User: The target is an ABM domain-containing protein from Cupriavidus: MIKEIAQITIKPGMDKQFEHGVSQATPLFLRSHGCHGVQLFRSIEQPDQYTLVVDWETVDDHMVLFRESPEFQQWRGLVAETFAAPPHVHHESKVL

The starting antibody Fv, numbered sequentially along each chain, is: VH: EVTLKESGPALVKPTQTLTLTCTFSGFSLSTPLVSVGWIRQPPGKALEWLANIHRRDYKRYNPSLKNRLTISKDTSKNQVVLTMTNMDPVDTATYYCARIYDKRFDVWGQGTMVTVSS VL: DIQMTQSPSSLSASVGDRVTITCLASEDIAFELAWYQQKPGKAPKLLIYATINLQSGVPSRFSGSGSGTDYTLTISSLQPEDFATYYCQQYLKLPWTFGGGTKVEIK

Structure prediction before any mutation:
């Protein structure tokens, strides 16, 4: 089990649209092979910045299977307009 | 050091089947996040993605060519094989294999020129 | 399929010039764009991914920008080794597609 960590900066005034898009996209993630959870966090210090955390069984489930799926296309269609810059994405494993 | 090398015939007659082998080193298809793919470039023209294969045997083909292409792997030999049926003079190109990380081609073989003529 | 249109198709420039190459996508590709450099007789080399990120070992004179459908590769001060053909590639949606290329020649 690993975590996708996506750091996303949004355009001014698009926070509600982005949050709604992520809410609509949650079923798309959860029905994807290997996905076990989706959480969205908003930075307190920099409110235009969000962290999306997605639980995957493997990195390949995210980077290959999901990224090449129709669900990914739908996810980007829901939120990509709101992005001010390319998301920064990395993966972490839980150690404690 | 990551390397890939293409091998196969330089000359093919129309209607024949082309078989190309990509032999790579410095990484394994058992490595997470990595796949191997094929791209071609007709002389003086743009690059065209053909196919790729993932370690779990997930295969993707360019839809315009999908009925002509077969991709396979031999993980023990660090090889990926592309077969393309019913070759035509318009398929004359340099054929590259490349390592793929996150849908972009981060390391390329040197390419092999394939000419299709009578 | 997402069509990628590069402009110009060729340009002539001198060493030290600032060079700008444009890539237009037929639909929003959401920063999922890479740039490649290809020298004559050689395989392409990845320069930039995700619009702005330099691949390891790529000189800082190369930069990328853009969003939506419009993307740009810039070489801030052209060097002799930069004379090549440059290609963009979208990787948002299958099939992955390349631009027609921009040939940069010595003036």
């Amino acid at each position: 089990m690993i975590k996708e960590i996506a750091q996303i900066t949004i355009k001014p005034g698009m926070d509600k649209q982005f949050e709604h898009g992520v809410s609509q996209a949650t079923p798309l993630f959860l029905r994807s092979h290997g996905c076990h959870g989706v959480q969205l966090f908003r930075s307190i210090e920099q409110p235009d910045q969000y962290t999306l955390v997605v639980d995957w069984e493997t990195v390949d489930d995210h980077m290959v299977l999901f990224r090449e799926s129709p669900e990914f296309q739908q996810w980007r269609g829901l939120v990509a307009e709101t992005f001010a810059a390319p998301p920064h994405v990395h993966h972490e494993s839980k150690v404690l | 050091e990551v390397t890939l090398k293409e091998s196969g015939p330089a000359l093919v007659k129309p209607t024949q089947t082309l078989t190309l082998t990509c032999t790579f080193s410095g990484f394994s298809l058992s490595t997470p996040l990595v796949s191997v793919g094929w791209i071609r470039q007709p002389p003086g023209k743009a690059l065209e993605w053909l196919a790729n294969i993932h370690r779990r045997d997930y295969k993707r083909y360019n839809p315009s060519l999908k009925n002509r292409l077969t991709i396979s792997k031999d993980t023990s030999k660090n090889q990926v094989v592309l077969t393309m049926t019913n070759m035509d003079p318009v398929d004359t190109a340099t054929y590259y294999c490349a390592r793929i990380y996150d849908k972009r081609f981060d390391v390329w073989g040197q390419g092999t020129m394939v000419t299709v003529s009578s | 399929d997402i069509q990628m249109t590069q402009s110009p198709s060729s340009l002539s420039a001198s060493v030290g010039d600032r060079v700008t190459i444009t890539c237009l996508a037929s639909e929003d590709i959401a920063f999922e764009l890479a740039w490649y450099q290809q020298k004559p007789g050689k395989a392409p080399k990845l320069l930039i991914y995700a619009t702005i990120n330099l691949q390891s070992g790529v000189p800082s004179r190369f930069s990328g920008s853009g969003s939506g459908t419009d993307y740009t590769l810039t070489i801030s001060s052209l060097q002799p080794e930069d004379f090549a053909t440059y290609y963009c590639q979208q990787y948002l949606k299958l099939p992955w597609t390349f631009g027609g290329g921009t040939k940069v020649e010595i003036k």

Expert: All structures and binding effects here are computed estimates that only experiments could confirm.

User: Does the variant with VH p.Leu33Tyr, VH p.His54Leu and VL p.Ala50Tyr bind less or more avidly than the start?

Expert: Far less avidly, by prediction. Originally, VH Leu33 rests on target Val59 and Met63, VH His54 hydrogen-bonds to target Asp60, and VL Ala50 grazes target Pro86. The variant cannot be placed reliably, so the cause is unclear. The start remains the current lead.

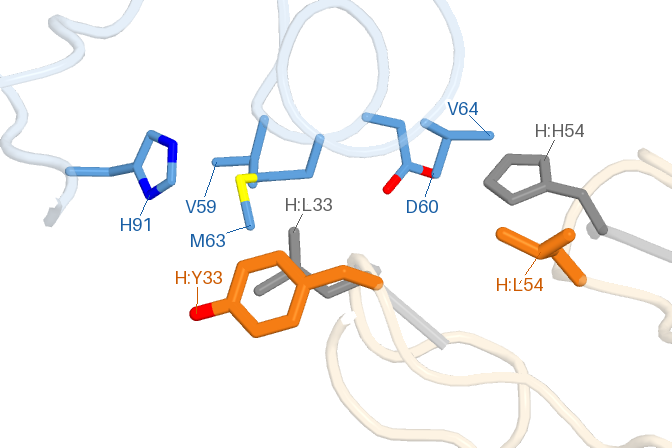
VH p.Leu33Tyr and p.His54Leu near target Val59, Asp60, Met63 and Val64, with old side chains gray, new ones orange and target residues blue. Throughout, dashed lines are the polar contacts of just the one model drawn; the text goes by what most predictions agree on, which may be fewer bonds.

User: Is the VH p.Arg56Lys variant a stronger binder than the current lead?

Expert: Yes, it is predicted to be stronger and becomes the lead. This CDR-H2 position stays positive and still brushes target Thr58 and Asp60, though no longer Asp61. Such faint contacts do not explain the gain.

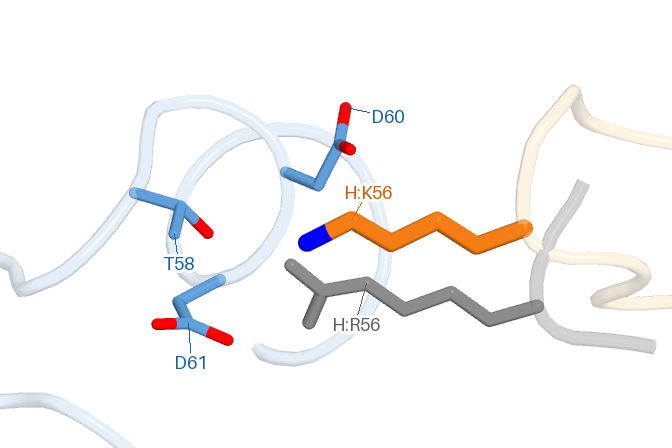
VH p.Arg56Lys beside target Thr58, Asp60 and Asp61.

User: Is VH p.Ser35Ala better, worse or the same for binding?

Expert: Better in the predictions, and it is kept. Neither side chain contacts the target steadily, so the effect may be indirect. Elsewhere, VH Pro32 settles against target Val59, while VH His54 loses its hydrogen bond to target Asp60.

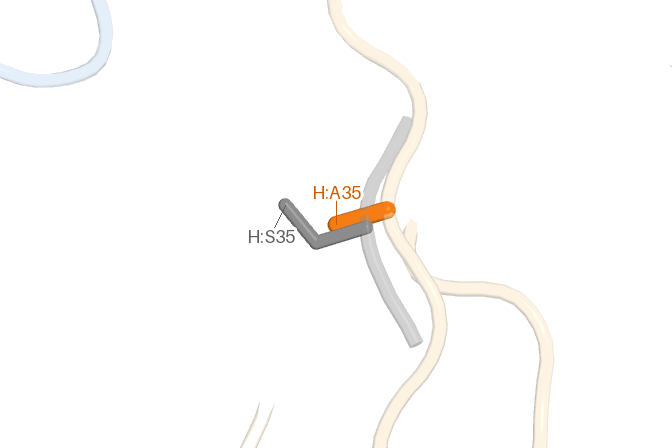
VH p.Ser35Ala, with no target residue close enough to show.

User: After VH p.Arg55His, VH p.Lys56Arg and VL p.Ala50Tyr, does the binder attach better?

Expert: No, it is expected to attach far less well, so the lead stands. At VH 55, a salt bridge with target Asp60 becomes a hydrogen bond. VH Arg56 and VL Tyr50 gain hydrogen bonds to target Thr58 and Arg76, respectively, but VH Lys103 stops packing against target Glu68. The lost charge pair may outweigh the additions, although this step does not isolate it.

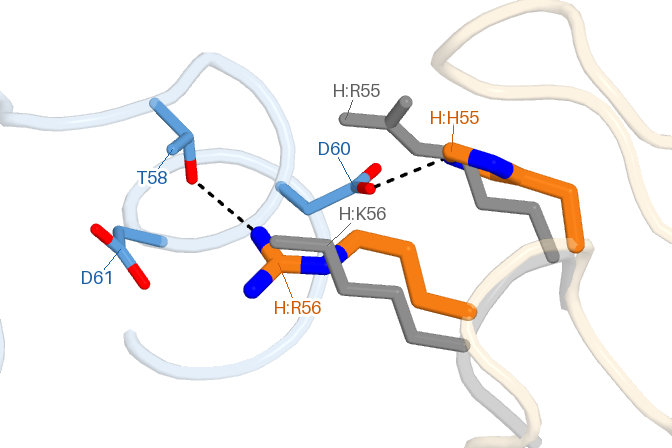
VH p.Lys56Arg and p.Arg55His near target Thr58, Asp60 and Asp61.

User: Do VH p.Pro32Ala, VH p.Tyr58Gly and VL p.Ile52Arg damage the interface?

Expert: Yes, predicted binding suffers greatly, and they are dropped. In the lead, VH Pro32 meets target Val59, VH Tyr58 covers target Val64 and Leu65, and VL Ile52 lies against target Pro86. No dependable complex emerges for the variant, perhaps because these nonpolar contacts tolerate shrinkage or charge poorly.

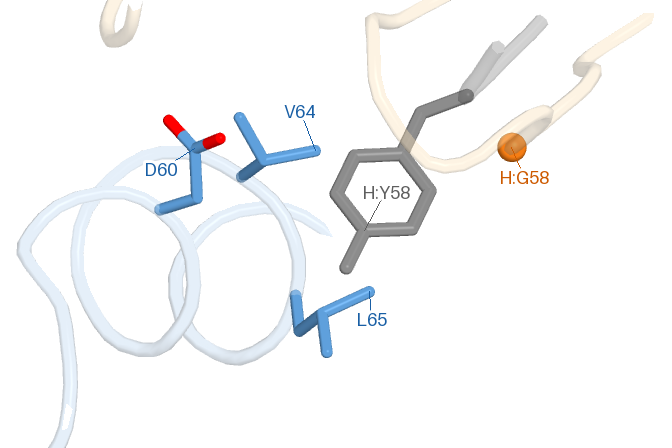
VH p.Tyr58Gly near target Asp60, Val64 and Leu65.

User: With VH p.Arg60Tyr, VH p.Lys103Tyr and VL p.Asn53Lys, does it bind less or more avidly?

Expert: More avidly, as modelled, making this the current lead. Both VH positions give up salt bridges with target Glu68. VH Tyr60 instead lies against target Val64 and Glu68. In CDR-H3, VH Tyr103 keeps a hydrogen bond to target Met63's backbone, adds packing against that residue and hydrogen-bonds to Glu68. VL Lys53 only skims target Pro87 and His88, and VH Pro32 eases off target Val59. Broader coverage of the target's helical surface plausibly helps, but no single mutation can be credited.

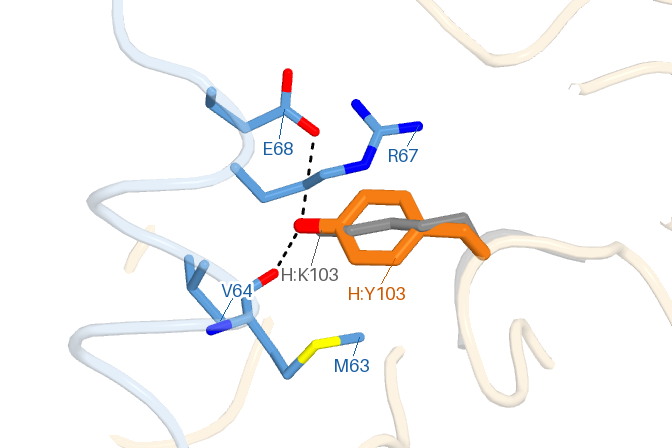
VH p.Lys103Tyr among target Met63, Val64, Arg67 and Glu68.

User: Is the VL p.Phe31Gly variant a stronger binder?

Expert: No, it is computed to be far weaker and is discarded. VL Phe31, in CDR-L1, sits against the target's loop residues Phe83, Ala85 and Pro86. Glycine removes that side chain and leaves no trustworthy binding arrangement, suggesting that the ring is a hydrophobic anchor.

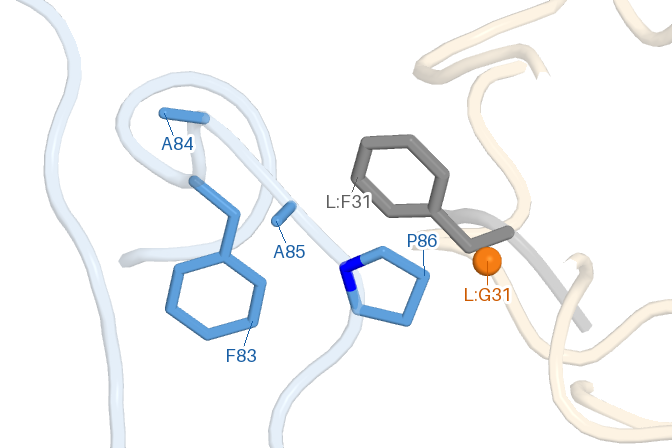
VL p.Phe31Gly beside the target loop from Phe83 to Pro86.

User: Are VH p.Tyr60His, VL p.Phe31Trp and VL p.Lys93Thr together better, worse or the same?

Expert: Far worse for predicted binding, so the lead is unchanged. VH His60 hydrogen-bonds to target Glu68 but leaves Val64, and VL Thr93 scarcely reaches target Gln73, where lysine packs. VL Trp31 keeps the loop contacts and adds target Ala84. However, VL Ile52 loses target Pro86, and salt bridges disappear from VH Lys56 to target Asp60 and from VL Glu32 to target Arg76. The larger ring may displace its neighbours, though any of these mutations could contribute.

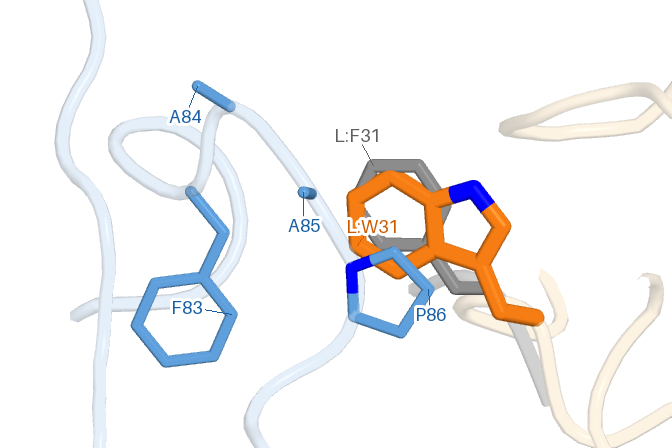
VL p.Phe31Trp beside target Phe83, Ala84, Ala85 and Pro86.

User: After VH p.Tyr60Val, VH p.Tyr103Phe and VL p.Lys53Leu, does it attach better?

Expert: No, modelled attachment is much poorer, and none is kept. VH Val60 loses target Val64 and hardly reaches Glu68. VH Phe103 still meets target Met63 and Arg67, but lacks tyrosine's hydrogen bonds and Glu68 contact. VL Leu53 makes no lasting contact, and VH Lys56 loses its bridge to target Asp60. Thinner coverage of the helix may be responsible.

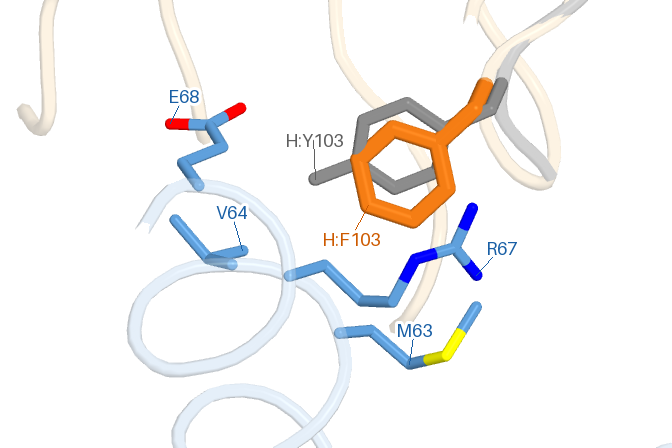
VH p.Tyr103Phe among target Met63, Val64, Arg67 and Glu68.

User: Do VH p.Pro32Tyr, VH p.Leu33Ile and VL p.Phe31Ala damage the interface?

Expert: Yes, binding is expected to suffer badly, so the lead stays. In the lead's CDR-H1, VH Pro32 grazes target Val59 and VH Leu33 rests on target Met63. The variant's placement is too uncertain to read contacts. Removing the VL Phe31 ring from the target loop could suffice, as with glycine, but the VH mutations may also matter.

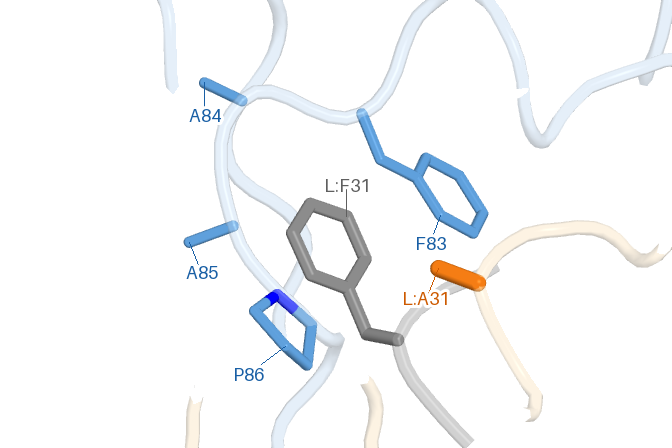
VL p.Phe31Ala beside the target loop from Phe83 to Pro86.

User: With VH p.Lys56Leu, VH p.Tyr60Met and VL p.Phe31Arg, does it bind less or more avidly?

Expert: Much less avidly, by computation, and the set is dropped. It removes the charge paired with target Asp60, replaces the ring on target Val64 and Glu68, and offers a charge to the nonpolar loop around target Phe83. Each could hurt, but there is no reliable structure to inspect.

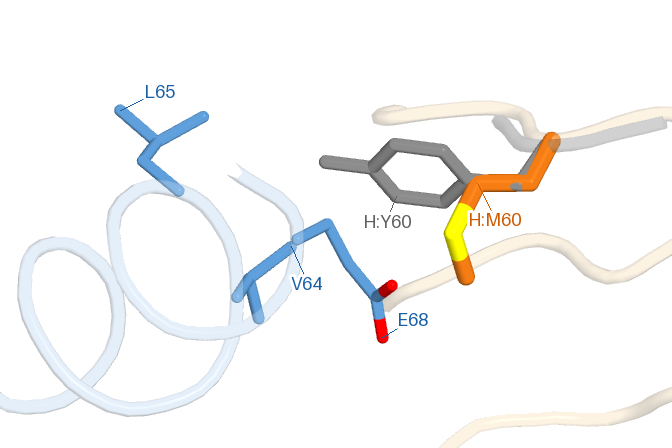
VH p.Tyr60Met, laid onto the earlier design's pose, near target Val64, Leu65 and Glu68.

User: Do VH p.Arg55Asn, VH p.Tyr103Lys and VL p.Ile52Ser make a stronger binder?

Expert: No, a far weaker one in the predictions, so the lead holds. VH Asn55 only hydrogen-bonds to target Asp60, which loses its salt bridges with VH 55 and 56. VH Lys103 pairs with target Glu68 but leaves Met63, and VL Ser52 loses target Pro86. VH Pro32 regains target Val59, yet the backbone hydrogen bonds from VL Tyr91 and Leu92 to target Arg67 vanish. The damage appears spread across both chains.

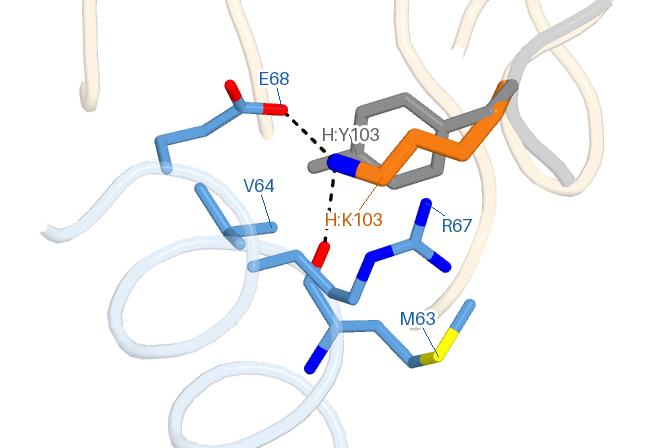
VH p.Tyr103Lys among target Met63, Val64, Arg67 and Glu68.

User: Is VL p.Phe31Val better, worse or the same?

Expert: Far worse for computed binding, and phenylalanine stays. The variant finds no convincing position on the target. Valine is hydrophobic, but probably too short to span target Phe83, Ala85 and Pro86 as the ring does.

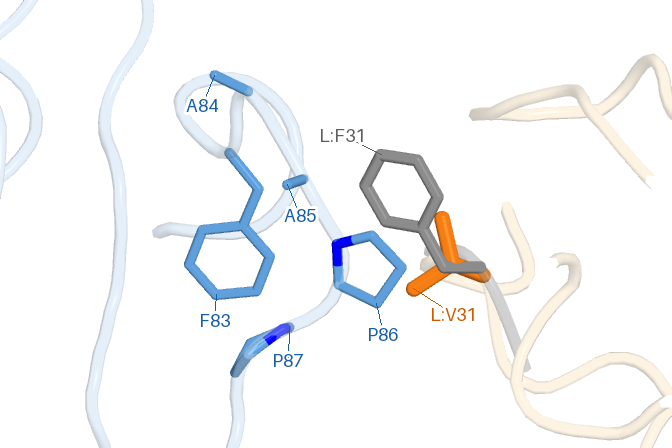
VL p.Phe31Val beside target Phe83 through Pro87.

User: After VH p.Leu33Tyr, p.Tyr58Arg and p.Asp102Tyr, does it attach better?

Expert: No, it is predicted to attach far less well, and these are set aside. VH Tyr33 retains only a glancing contact with target Met63, while VH Tyr102 now presses against it. VH Arg58 still meets target Val64 and Leu65, and VH Pro32 gains target Val59, but VH Tyr103 loses target Glu68. The new rings may crowd the area, though the contacts do not clearly explain so large a drop.

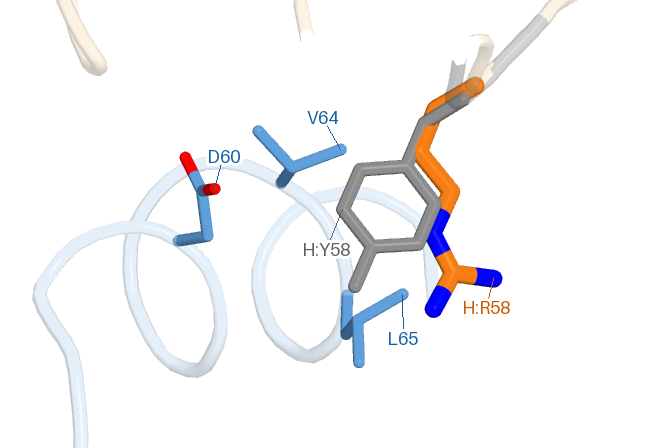
VH p.Tyr58Arg near target Asp60, Val64 and Leu65.

User: Do VH p.Pro32Val, VH p.Tyr103Leu and VL p.Glu32Asp damage the interface?

Expert: No, predicted binding benefits, and this becomes the current lead. VH Val32 nestles against target Val59, which proline only grazes. VL Asp32 keeps the salt bridges with target Arg67 and Arg76 on a shorter side chain. VH Leu103 retains packing against target Met63 and Arg67 without tyrosine's hydrogen bonds or Glu68 contact. Those therefore seem dispensable here, so their loss alone may not explain the earlier VH Phe103 variant.

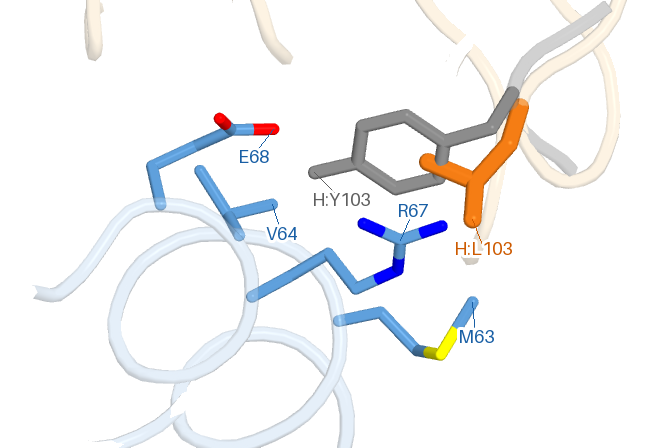
VH p.Tyr103Leu among target Met63, Val64, Arg67 and Glu68.

User: Which design is best overall?

Expert: The current lead, with a confidently modelled interface and far better predicted binding than the start. It carries VH p.Pro32Val, p.Ser35Ala, p.Arg56Lys, p.Arg60Tyr and p.Lys103Leu, plus VL p.Glu32Asp and p.Asn53Lys.

Its sequence is: VH: EVTLKESGPALVKPTQTLTLTCTFSGFSLSTVLVAVGWIRQPPGKALEWLANIHRKDYKYYNPSLKNRLTISKDTSKNQVVLTMTNMDPVDTATYYCARIYDLRFDVWGQGTMVTVSS VL: DIQMTQSPSSLSASVGDRVTITCLASEDIAFDLAWYQQKPGKAPKLLIYATIKLQSGVPSRFSGSGSGTDYTLTISSLQPEDFATYYCQQYLKLPWTFGGGTKVEIK

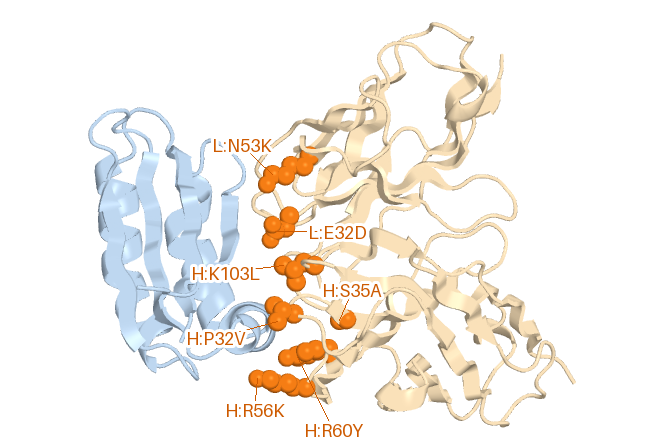
The whole final complex, with the target pale blue, the binder pale orange and side chains that differ from the start as orange spheres.

User: What does this target want from a binder?

Expert: The predictions favor nonpolar packing flanked by charge pairs. The clearest preference is phenylalanine at VL 31, against target Phe83, Ala85 and Pro86, with VL Ile52 alongside. Across target Val59, Met63, Val64 and Leu65, they favor aliphatic side chains at VH 32, 33 and 103 and tyrosines at VH 58 and 60, though that evidence comes from combined mutations. They also favor VH Arg55 and Lys56 facing target Asp60, an acid at VL 32 facing target Arg67 and Arg76, and alanine at VH 35. The VL 91 and 92 backbones help hold target Arg67, whereas target Glu68 appears not to need a salt bridge.

The predictions argue against shrinking VL Phe31 and, less directly, against removing the charges beside target Asp60, trimming the CDR-H2 tyrosines, making VL 52 polar, or placing tyrosine at VH 33 or VL 50.